Q: What is the target, and where does the binder sit? These are the sequences.

Target: MNWIQVFAEYKIIPEKRGEYLQKIKDIAIAMEKIGARNFVLQEGVDQPGLFVEMFHVPTVEAYRKIKRKRCEETGTSGGFWQSINDCIVAGTNRLNMWAFAPVDIDGSGE

Starting nanobody: EVQLVESGGGLVQAGGSLRLSCVASGITIDDDDVAWYRQPPGNERDWVATIFDDIISYADSVKGRFTVSRDNAKNTLYLQMNSLEPEDTATYYCWDDDNLIWGQGTLVTVSS

Here is the predicted structure of the unmutated complex.
């Protein structure tokens, strides 16, 4: 199984840090139910308030589903999956995700 | 053939209550990310409440007044609206995020 590594990066409004941490916990649980694993949240050592989500998904389809729920407009304003957007400094209600597939550099595959 | 049908809207006085229903046909909603939205006259659709599995969340403007629930045996999503105010006046829509389908809407008018 070739797990896909997913990233999302954003800066959180300092006054909303506590609210953000509660909301991202619920979002991580929800993402696990639709295929995400190994969720890790990190904060920049040199940039306090800059957060990076990292997690794995088993397929590109699982990644696209999470990206659609978290990042893409559905003709609506807000929602559970976008609940952290009002905590993000940029003032936009959207975040972006990107993902990387593993590369076999040793030629060990058959 | 796949559709969501809302009902239970109407005219109600401020401080009153209404219960909206959304019946799904052609699909089952029991594992889906389902939500209520509302569109006030002349405005965009605003999120109201979501159920995803055991995770329930509400817009700040309705917390404590509205309760969303799901009856899987009836394939139905409910919105109980209490302590209604004129600013709750809107067309209320049911949304299934897994199937990407809207209901037709049901109008709620709250008079002062």
């Amino acid at each position: 199984m070739n797990w896909i590594q997913v990233f999302a990066e954003y800066k959180i409004i300092p006054e909303k840090r506590g609210e953000y941490l509660q909301k991202i916990k619920d979002i991580a649980i929800a993402m696990e139910k639709i295929g995400a694993r190994n969720f890790v949240l990190q904060e920049g050592v040199d940039q306090p308030g800059l957060f990076v989500e990292m997690f794995h998904v088993p397929t590109v389809e699982a990644y696209r589903k999470i990206k659609r729920k978290r990042c893409e407009e559905t003709g609506t304003s807000g929602g559970f999956w976008q609940s952290i957007n009002d905590c993000i400094v940029a003032g936009t209600n959207r975040l972006n995700m990107w993902a990387f597939a593993p590369v076999d550099i040793d030629g060990s595959g058959e | 053939e796949v559709q969501l049908v809302e009902s239970g809207g109407g005219l109600v006085q401020a401080g009153g209550s209404l219960r909206l229903s959304c019946v799904a046909s052609g699909i089952t909603i029991d594992d889906d990310d389902v939500a209520w939205y509302r569109q006030p006259p002349g405005n965009e659709r605003d999120w109201v409440a979501t159920i995803f599995d055991d995770i329930i969340s509400y817009a700040d403007s309705v917390k404590g007044r509205f309760t969303v629930s799901r009856d899987n045996a009836k394939n139905t999503l409910y919105l109980q609206m209490n302590s209604l105010e004129p600013e709750d006046t809107a067309t209320y829509y049911c949304w299934d995020d897994d199937n990407l389908i809207w209901g037709q809407g049901t109008l709620v008018t709250v008079s002062s």

A: It is a NIPSNAP domain-containing protein from Aneurinibacillus, possibly just one domain of it. The site spans helical residues D26, I29, A30, K33, I34, K65, R68 and K69, plus loop residues from G75 to W81. Numbering is sequential along each chain, not by an antibody scheme. All structures and binding effects here are computed, not measured.

Q: Each round alters the template, the best design so far. What happens with T to N at position 28 and D to G at position 53?

A: The pair is disfavored by the calculation. Binder position 28, in CDR1, has no steady contact either way. In CDR2, D53 packs against the target's K33 and forms a salt bridge with it, whereas glycine only grazes the target's K65 in a different pose. Neither change can be blamed alone.

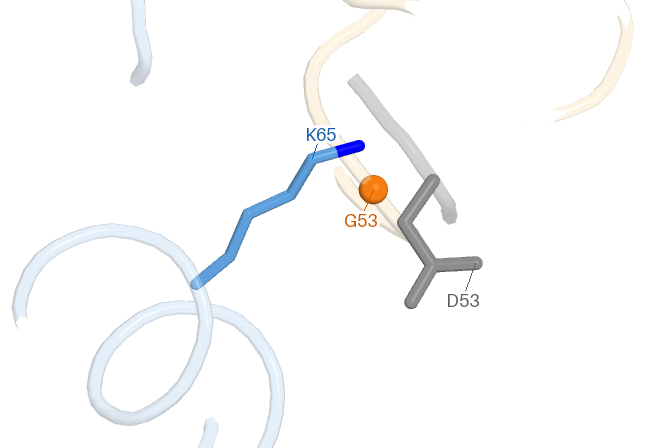
D to G at position 53 near target K65, with the old binder laid onto the new pose (old side chain gray, new orange, target residues blue). Only one of the repeated predictions is pictured each time, with dashes for its possible hydrogen bonds; only those that persist from model to model count as bonds in the text.

Q: What about T to M at position 50 with D to Y at position 98?

A: That is a large predicted loss. In the template, T50 in CDR2 rests against the target's F80, and D98 in CDR3 pairs with its K65 and K69. The variant has no reliable placement, so its contacts cannot explain the result, though added bulk or lost charge might.

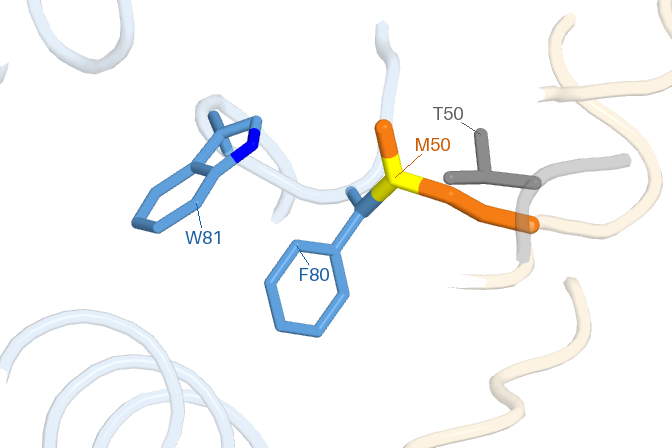
T to M at position 50, with target F80 and W81.

Q: And F to L at position 52?

A: Leucine comes out ahead in the prediction and enters the template. The CDR2 phenylalanine touches the target's A30, K33 and W81, while leucine keeps only W81, and framework R45 gains contact with the target's T76. A smaller, nonpolar side chain may let the surfaces settle better, but the contacts do not establish that.

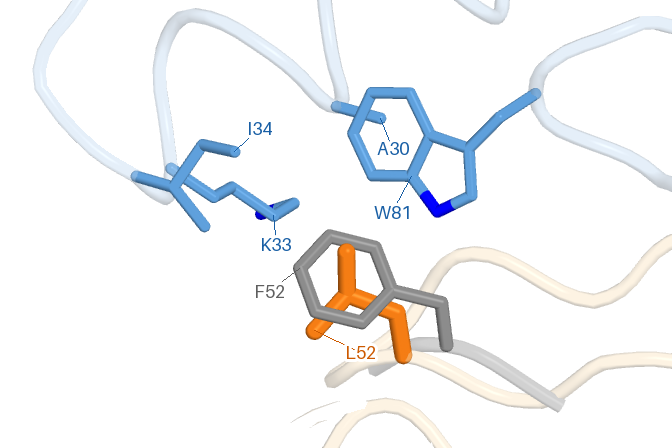
F to L at position 52, with target A30, K33, I34 and W81.

Q: How does D to V at position 97 fare?

A: It is strongly disfavored by the calculation. D97, in CDR3, forms salt bridges with the target's R68 and K69 and a backbone hydrogen bond to R68. Valine retains only the backbone bond, and binder W47 and I55 lose contact with target G78 and F80, respectively. A nonpolar side chain probably suits these positive neighbors poorly.

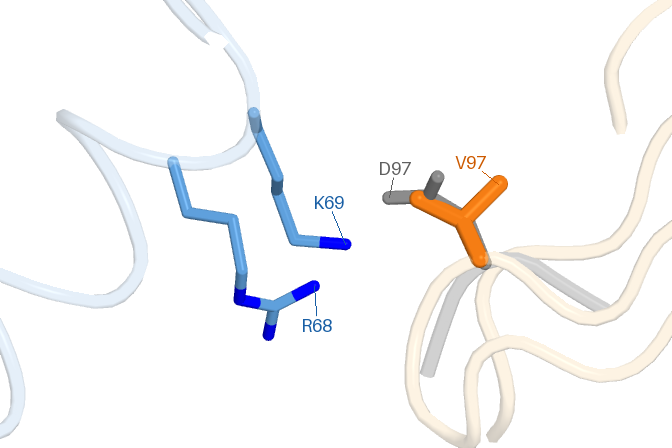
D to V at position 97, with target R68 and K69.

Q: What does D to E at position 54 do?

A: The prediction is essentially level, so the template stays. Either acid at this CDR2 position forms a salt bridge with the target's K33, whose flexible side chain can presumably accommodate both lengths. Binder D97 adds packing against the target's K69, with no evident benefit.

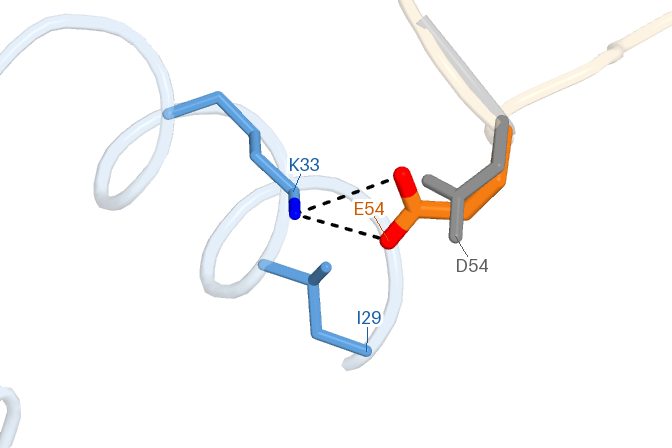
D to E at position 54, with target I29 and K33.

Q: What about I to L at position 55 with S to F at position 57?

A: This is a predicted gain, and both CDR2 changes join the template. I55 touches the target's I29, A30, K33 and F80, while leucine keeps I29 and K33. S57 meets only F80, but phenylalanine also reaches D26 and A30.

Elsewhere, binder L52 gains target I34 and binder L100 gains R68, while binder W47 loses its backbone bond to S77 and contact with G78, and T50 leaves F80. The ring plausibly covers the helix and F80 better, though the credit belongs to the pair.

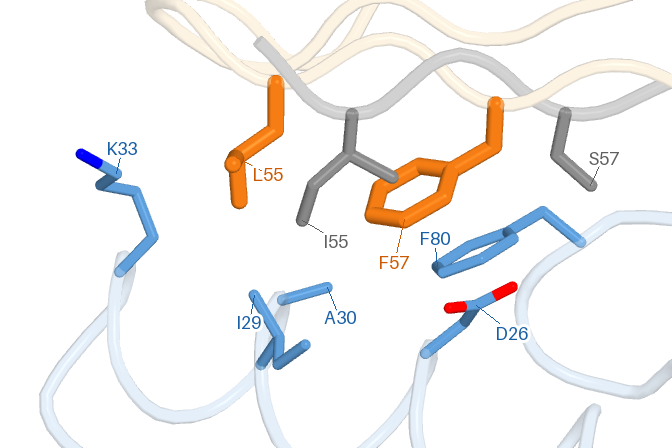
I to L at position 55 and S to F at position 57, with target D26, I29, A30, K33 and F80.

Q: And D to N at position 53?

A: The calculation shows no real difference. Asparagine gives up the salt bridge and hardly meets the target's K33. That bridge seems dispensable, perhaps because binder D54 pairs with the same lysine.

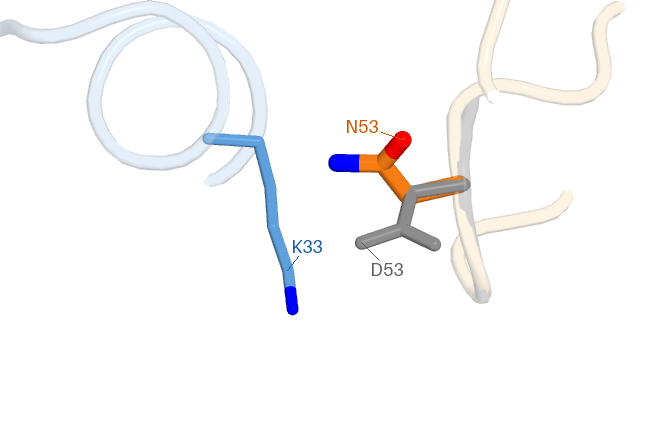
D to N at position 53, with target K33.

Q: What follows from D to F at position 97 and D to G at position 98?

A: The design comes out far behind in the prediction. F97 lies against the target's K69 and W81, replacing the salt bridge to K69 and the backbone bond to R68. G98 holds no steady contact, so its bridges to K65 and K69 vanish, and binder L55 loses target I29. Ring packing apparently cannot replace these polar links.

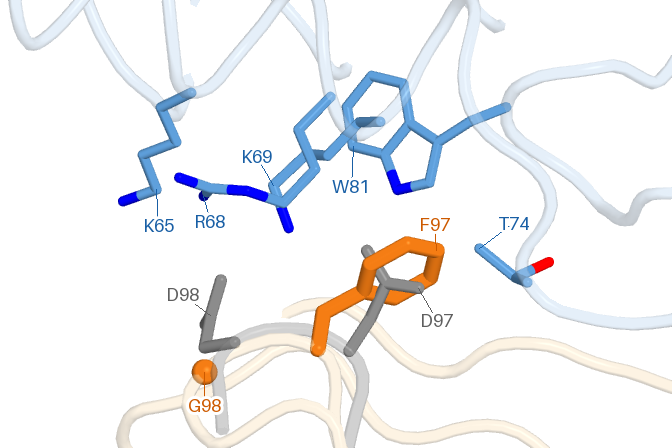
D to F at position 97 and D to G at position 98, with target K65, R68, K69, T74 and W81.

Q: How about F to A at position 57 with D to Y at position 97?

A: Together they bring a large predicted loss. Alanine keeps the target's F80 but drops D26 and A30. Tyrosine trades aspartate's polar links for packing on the target's K69 and W81. Binder T50 and L55 regain F80, and L55 also A30, without rescuing the design. Either change could be responsible.

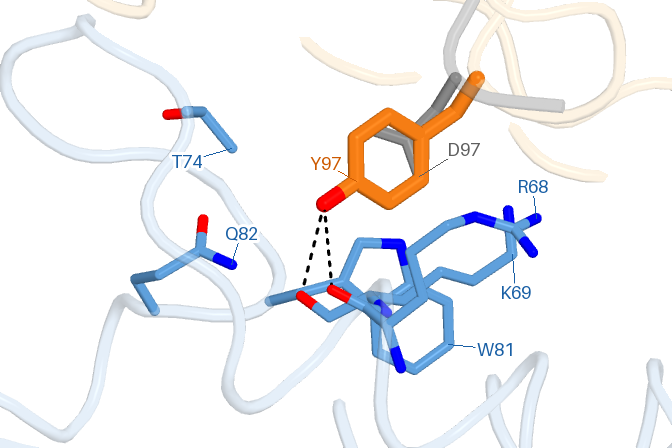
D to Y at position 97, with target R68, K69, T74, W81 and Q82.

Q: And L to V at position 52 with L to I at position 55?

A: The pair roughly ties with the template in the prediction. Leucine at 52 now touches the target's A30, K33, I34 and W81, and valine keeps A30 and W81. Position 55 retains K33 but loses I29. Binder T50 and L100 pick up target F80 and T74, respectively, which may compensate.

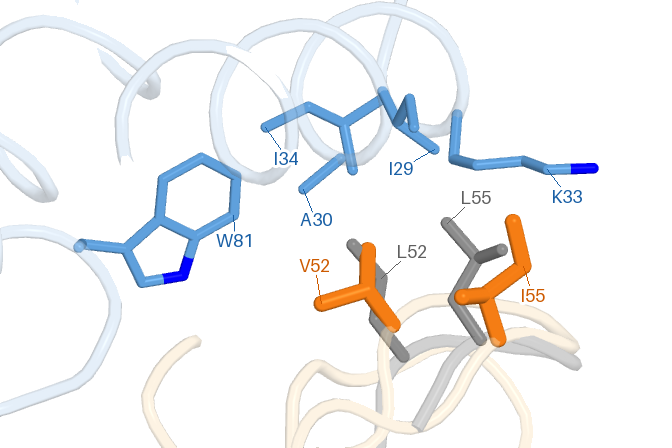
L to V at position 52 and L to I at position 55, with target I29, A30, K33, I34 and W81.

Q: What does L to D at position 52 do?

A: The calculation disfavors it heavily. Aspartate loses leucine's packing on the target's A30, I34 and W81, and only brushes K33. Despite that nearby lysine, this largely nonpolar patch seems a poor home for a charge.

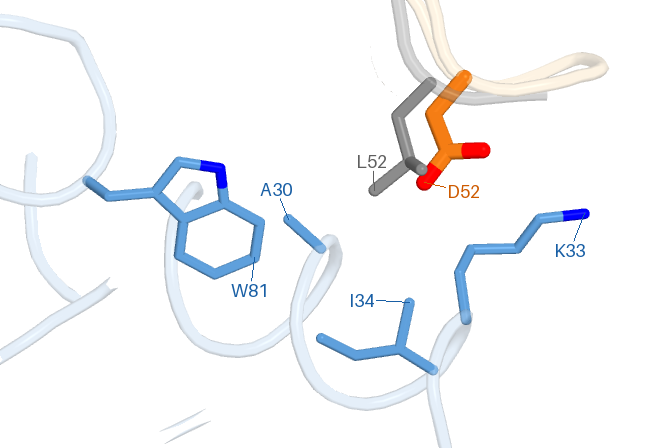
L to D at position 52, with target A30, K33, I34 and W81.

Q: And L to I at position 52?

A: The predicted outcome is about even. Isoleucine keeps the target's W81 and exchanges A30, K33 and I34 for F80, which binder T50 also touches. Nonpolar character appears to matter more than exact branching.

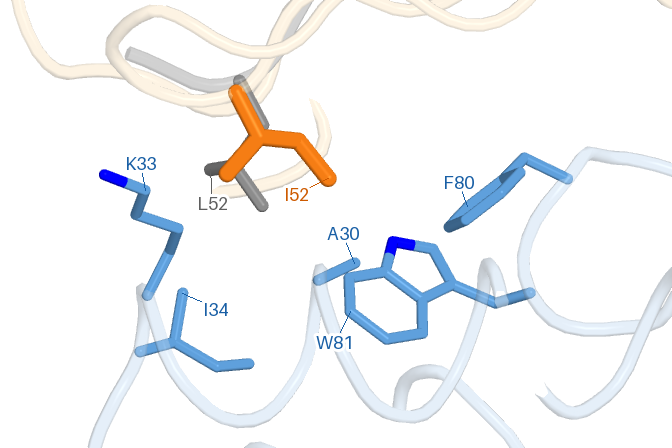
L to I at position 52, with target A30, K33, I34, F80 and W81.

Q: What about D to E at position 54 on the present template?

A: It is again neutral in the calculation. Glutamate preserves the salt bridge to the target's K33, so the extra length seems to add nothing.

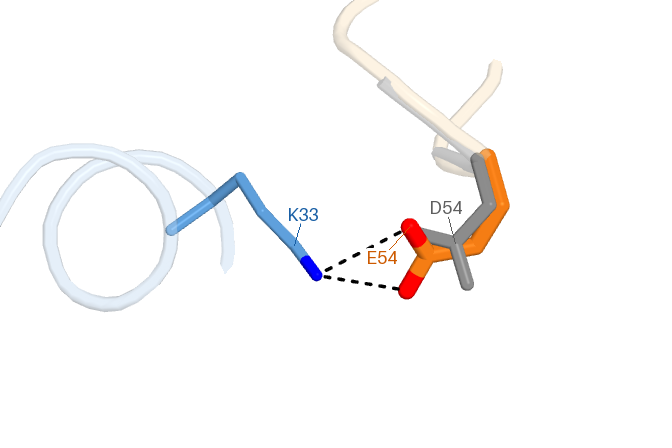
D to E at position 54, with target K33.

Q: How do D to S at position 53 and D to N at position 97 fare?

A: They bring no clear predicted gain or loss. Serine scarcely reaches the target's K33, losing that salt bridge. N97 also loses its bridge, but makes backbone hydrogen bonds with the target's R68 and K69 and another hydrogen bond to R68. With D98 still present, hydrogen bonding can apparently stand in for charge at 97.

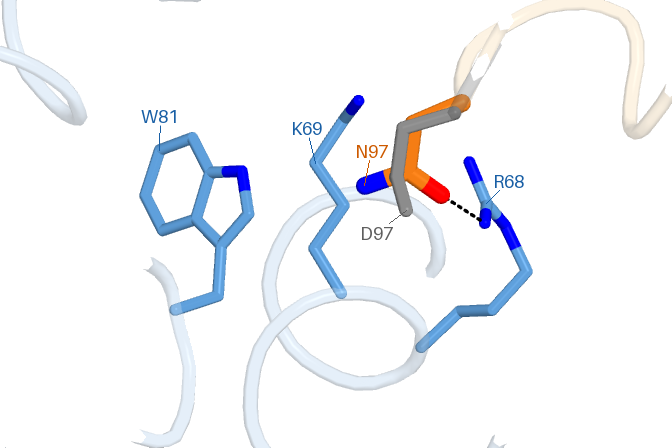
D to N at position 97, with target R68, K69 and W81.

Q: And D to E at position 53?

A: The prediction hardly moves. Glutamate keeps the charge but only skims the target's K33, another sign that this salt bridge is optional.

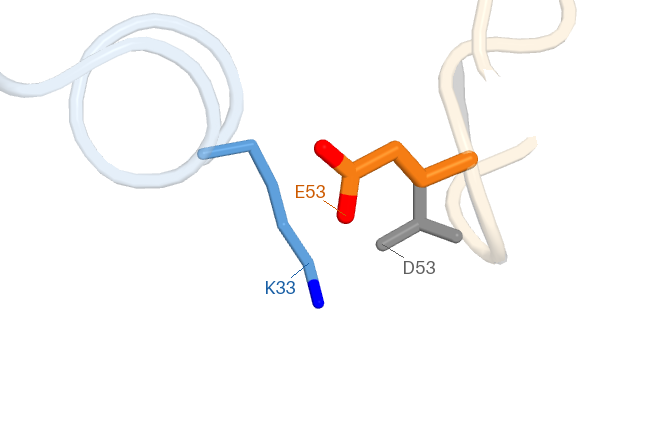
D to E at position 53, with target K33.

Q: What about D to E at position 30 with N to R at position 99?

A: The calculation is indifferent. These binder positions, in CDR1 and CDR3, have no lasting target contact before or after, which probably explains it.

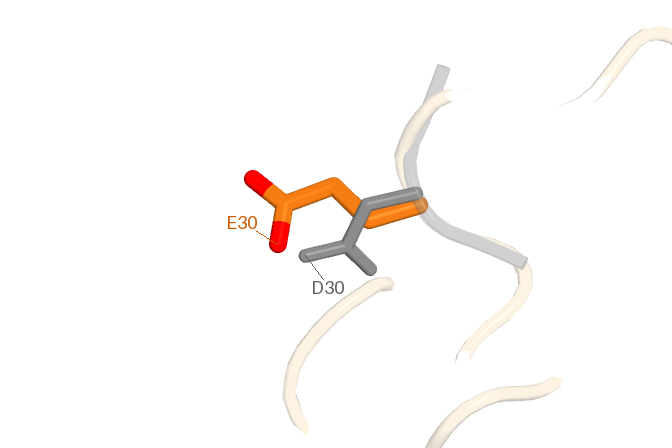
D to E at position 30, with no target residue close enough to draw.

Q: And D to S at position 97 with D to N at position 98?

A: This falls far behind in the prediction. S97 keeps the backbone bond to the target's R68, and both new residues hydrogen-bond to K69, but their salt bridges to K65 and K69 disappear. New packing of binder D33 on target W81 and binder W95 on target T74 does not compensate. The loop likely needs at least one acid here.

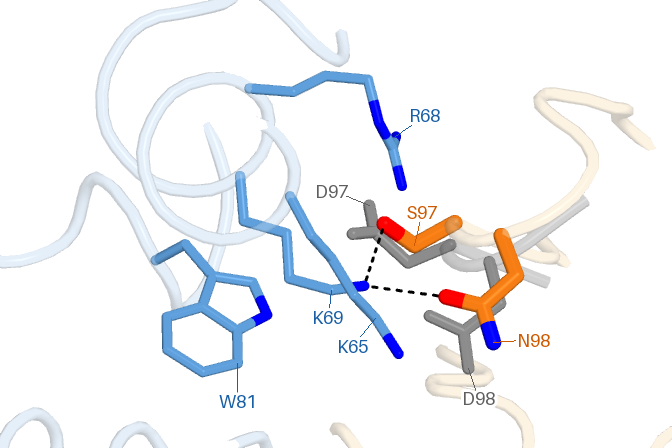
D to S at position 97 and D to N at position 98, with target K65, R68, K69 and W81.

Q: Which design is best overall?

A: It is the template carrying F to L at position 52, I to L at position 55 and S to F at position 57. It comes out far ahead of the start in the prediction, with a confidently modelled interface.

Final nanobody: EVQLVESGGGLVQAGGSLRLSCVASGITIDDDDVAWYRQPPGNERDWVATILDDLIFYADSVKGRFTVSRDNAKNTLYLQMNSLEPEDTATYYCWDDDNLIWGQGTLVTVSS

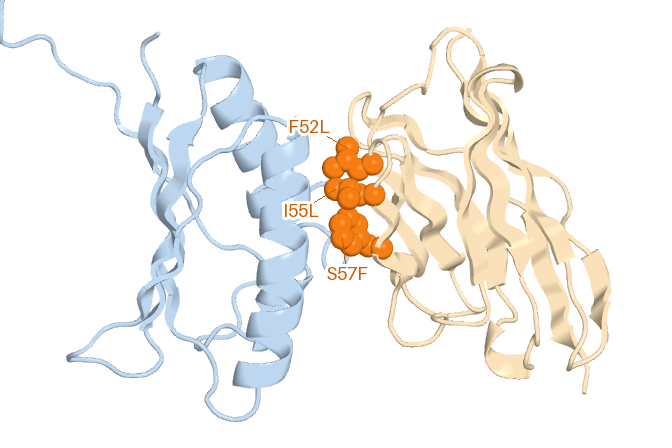
The whole final complex, with the target pale blue, the binder pale orange and side chains that differ from the start as orange spheres.

Q: What does this target want from a binder?

A: The predictions favor nonpolar packing beside an acidic cluster. Binder position 52 suits a moderately sized aliphatic residue against target W81. Leucine at 55 and phenylalanine at 57, favored as a pair, cover the target's D26 to K33 stretch and F80. Binder Y37, W47, W95 and W102 line the target's T76 to F80 loop, though no round varies them.

Binder D33, D97 and D98 face target K69, with D97 also reaching R68 and D98 reaching K65. Position 97 tolerates asparagine, while 98 is best left acidic, although it only ever changes alongside another position. Either acid serves at 54, and 53 accepts several polar residues. The predictions argue against aspartate at 52, a nonpolar residue at 97, and removing both acids at 97 and 98.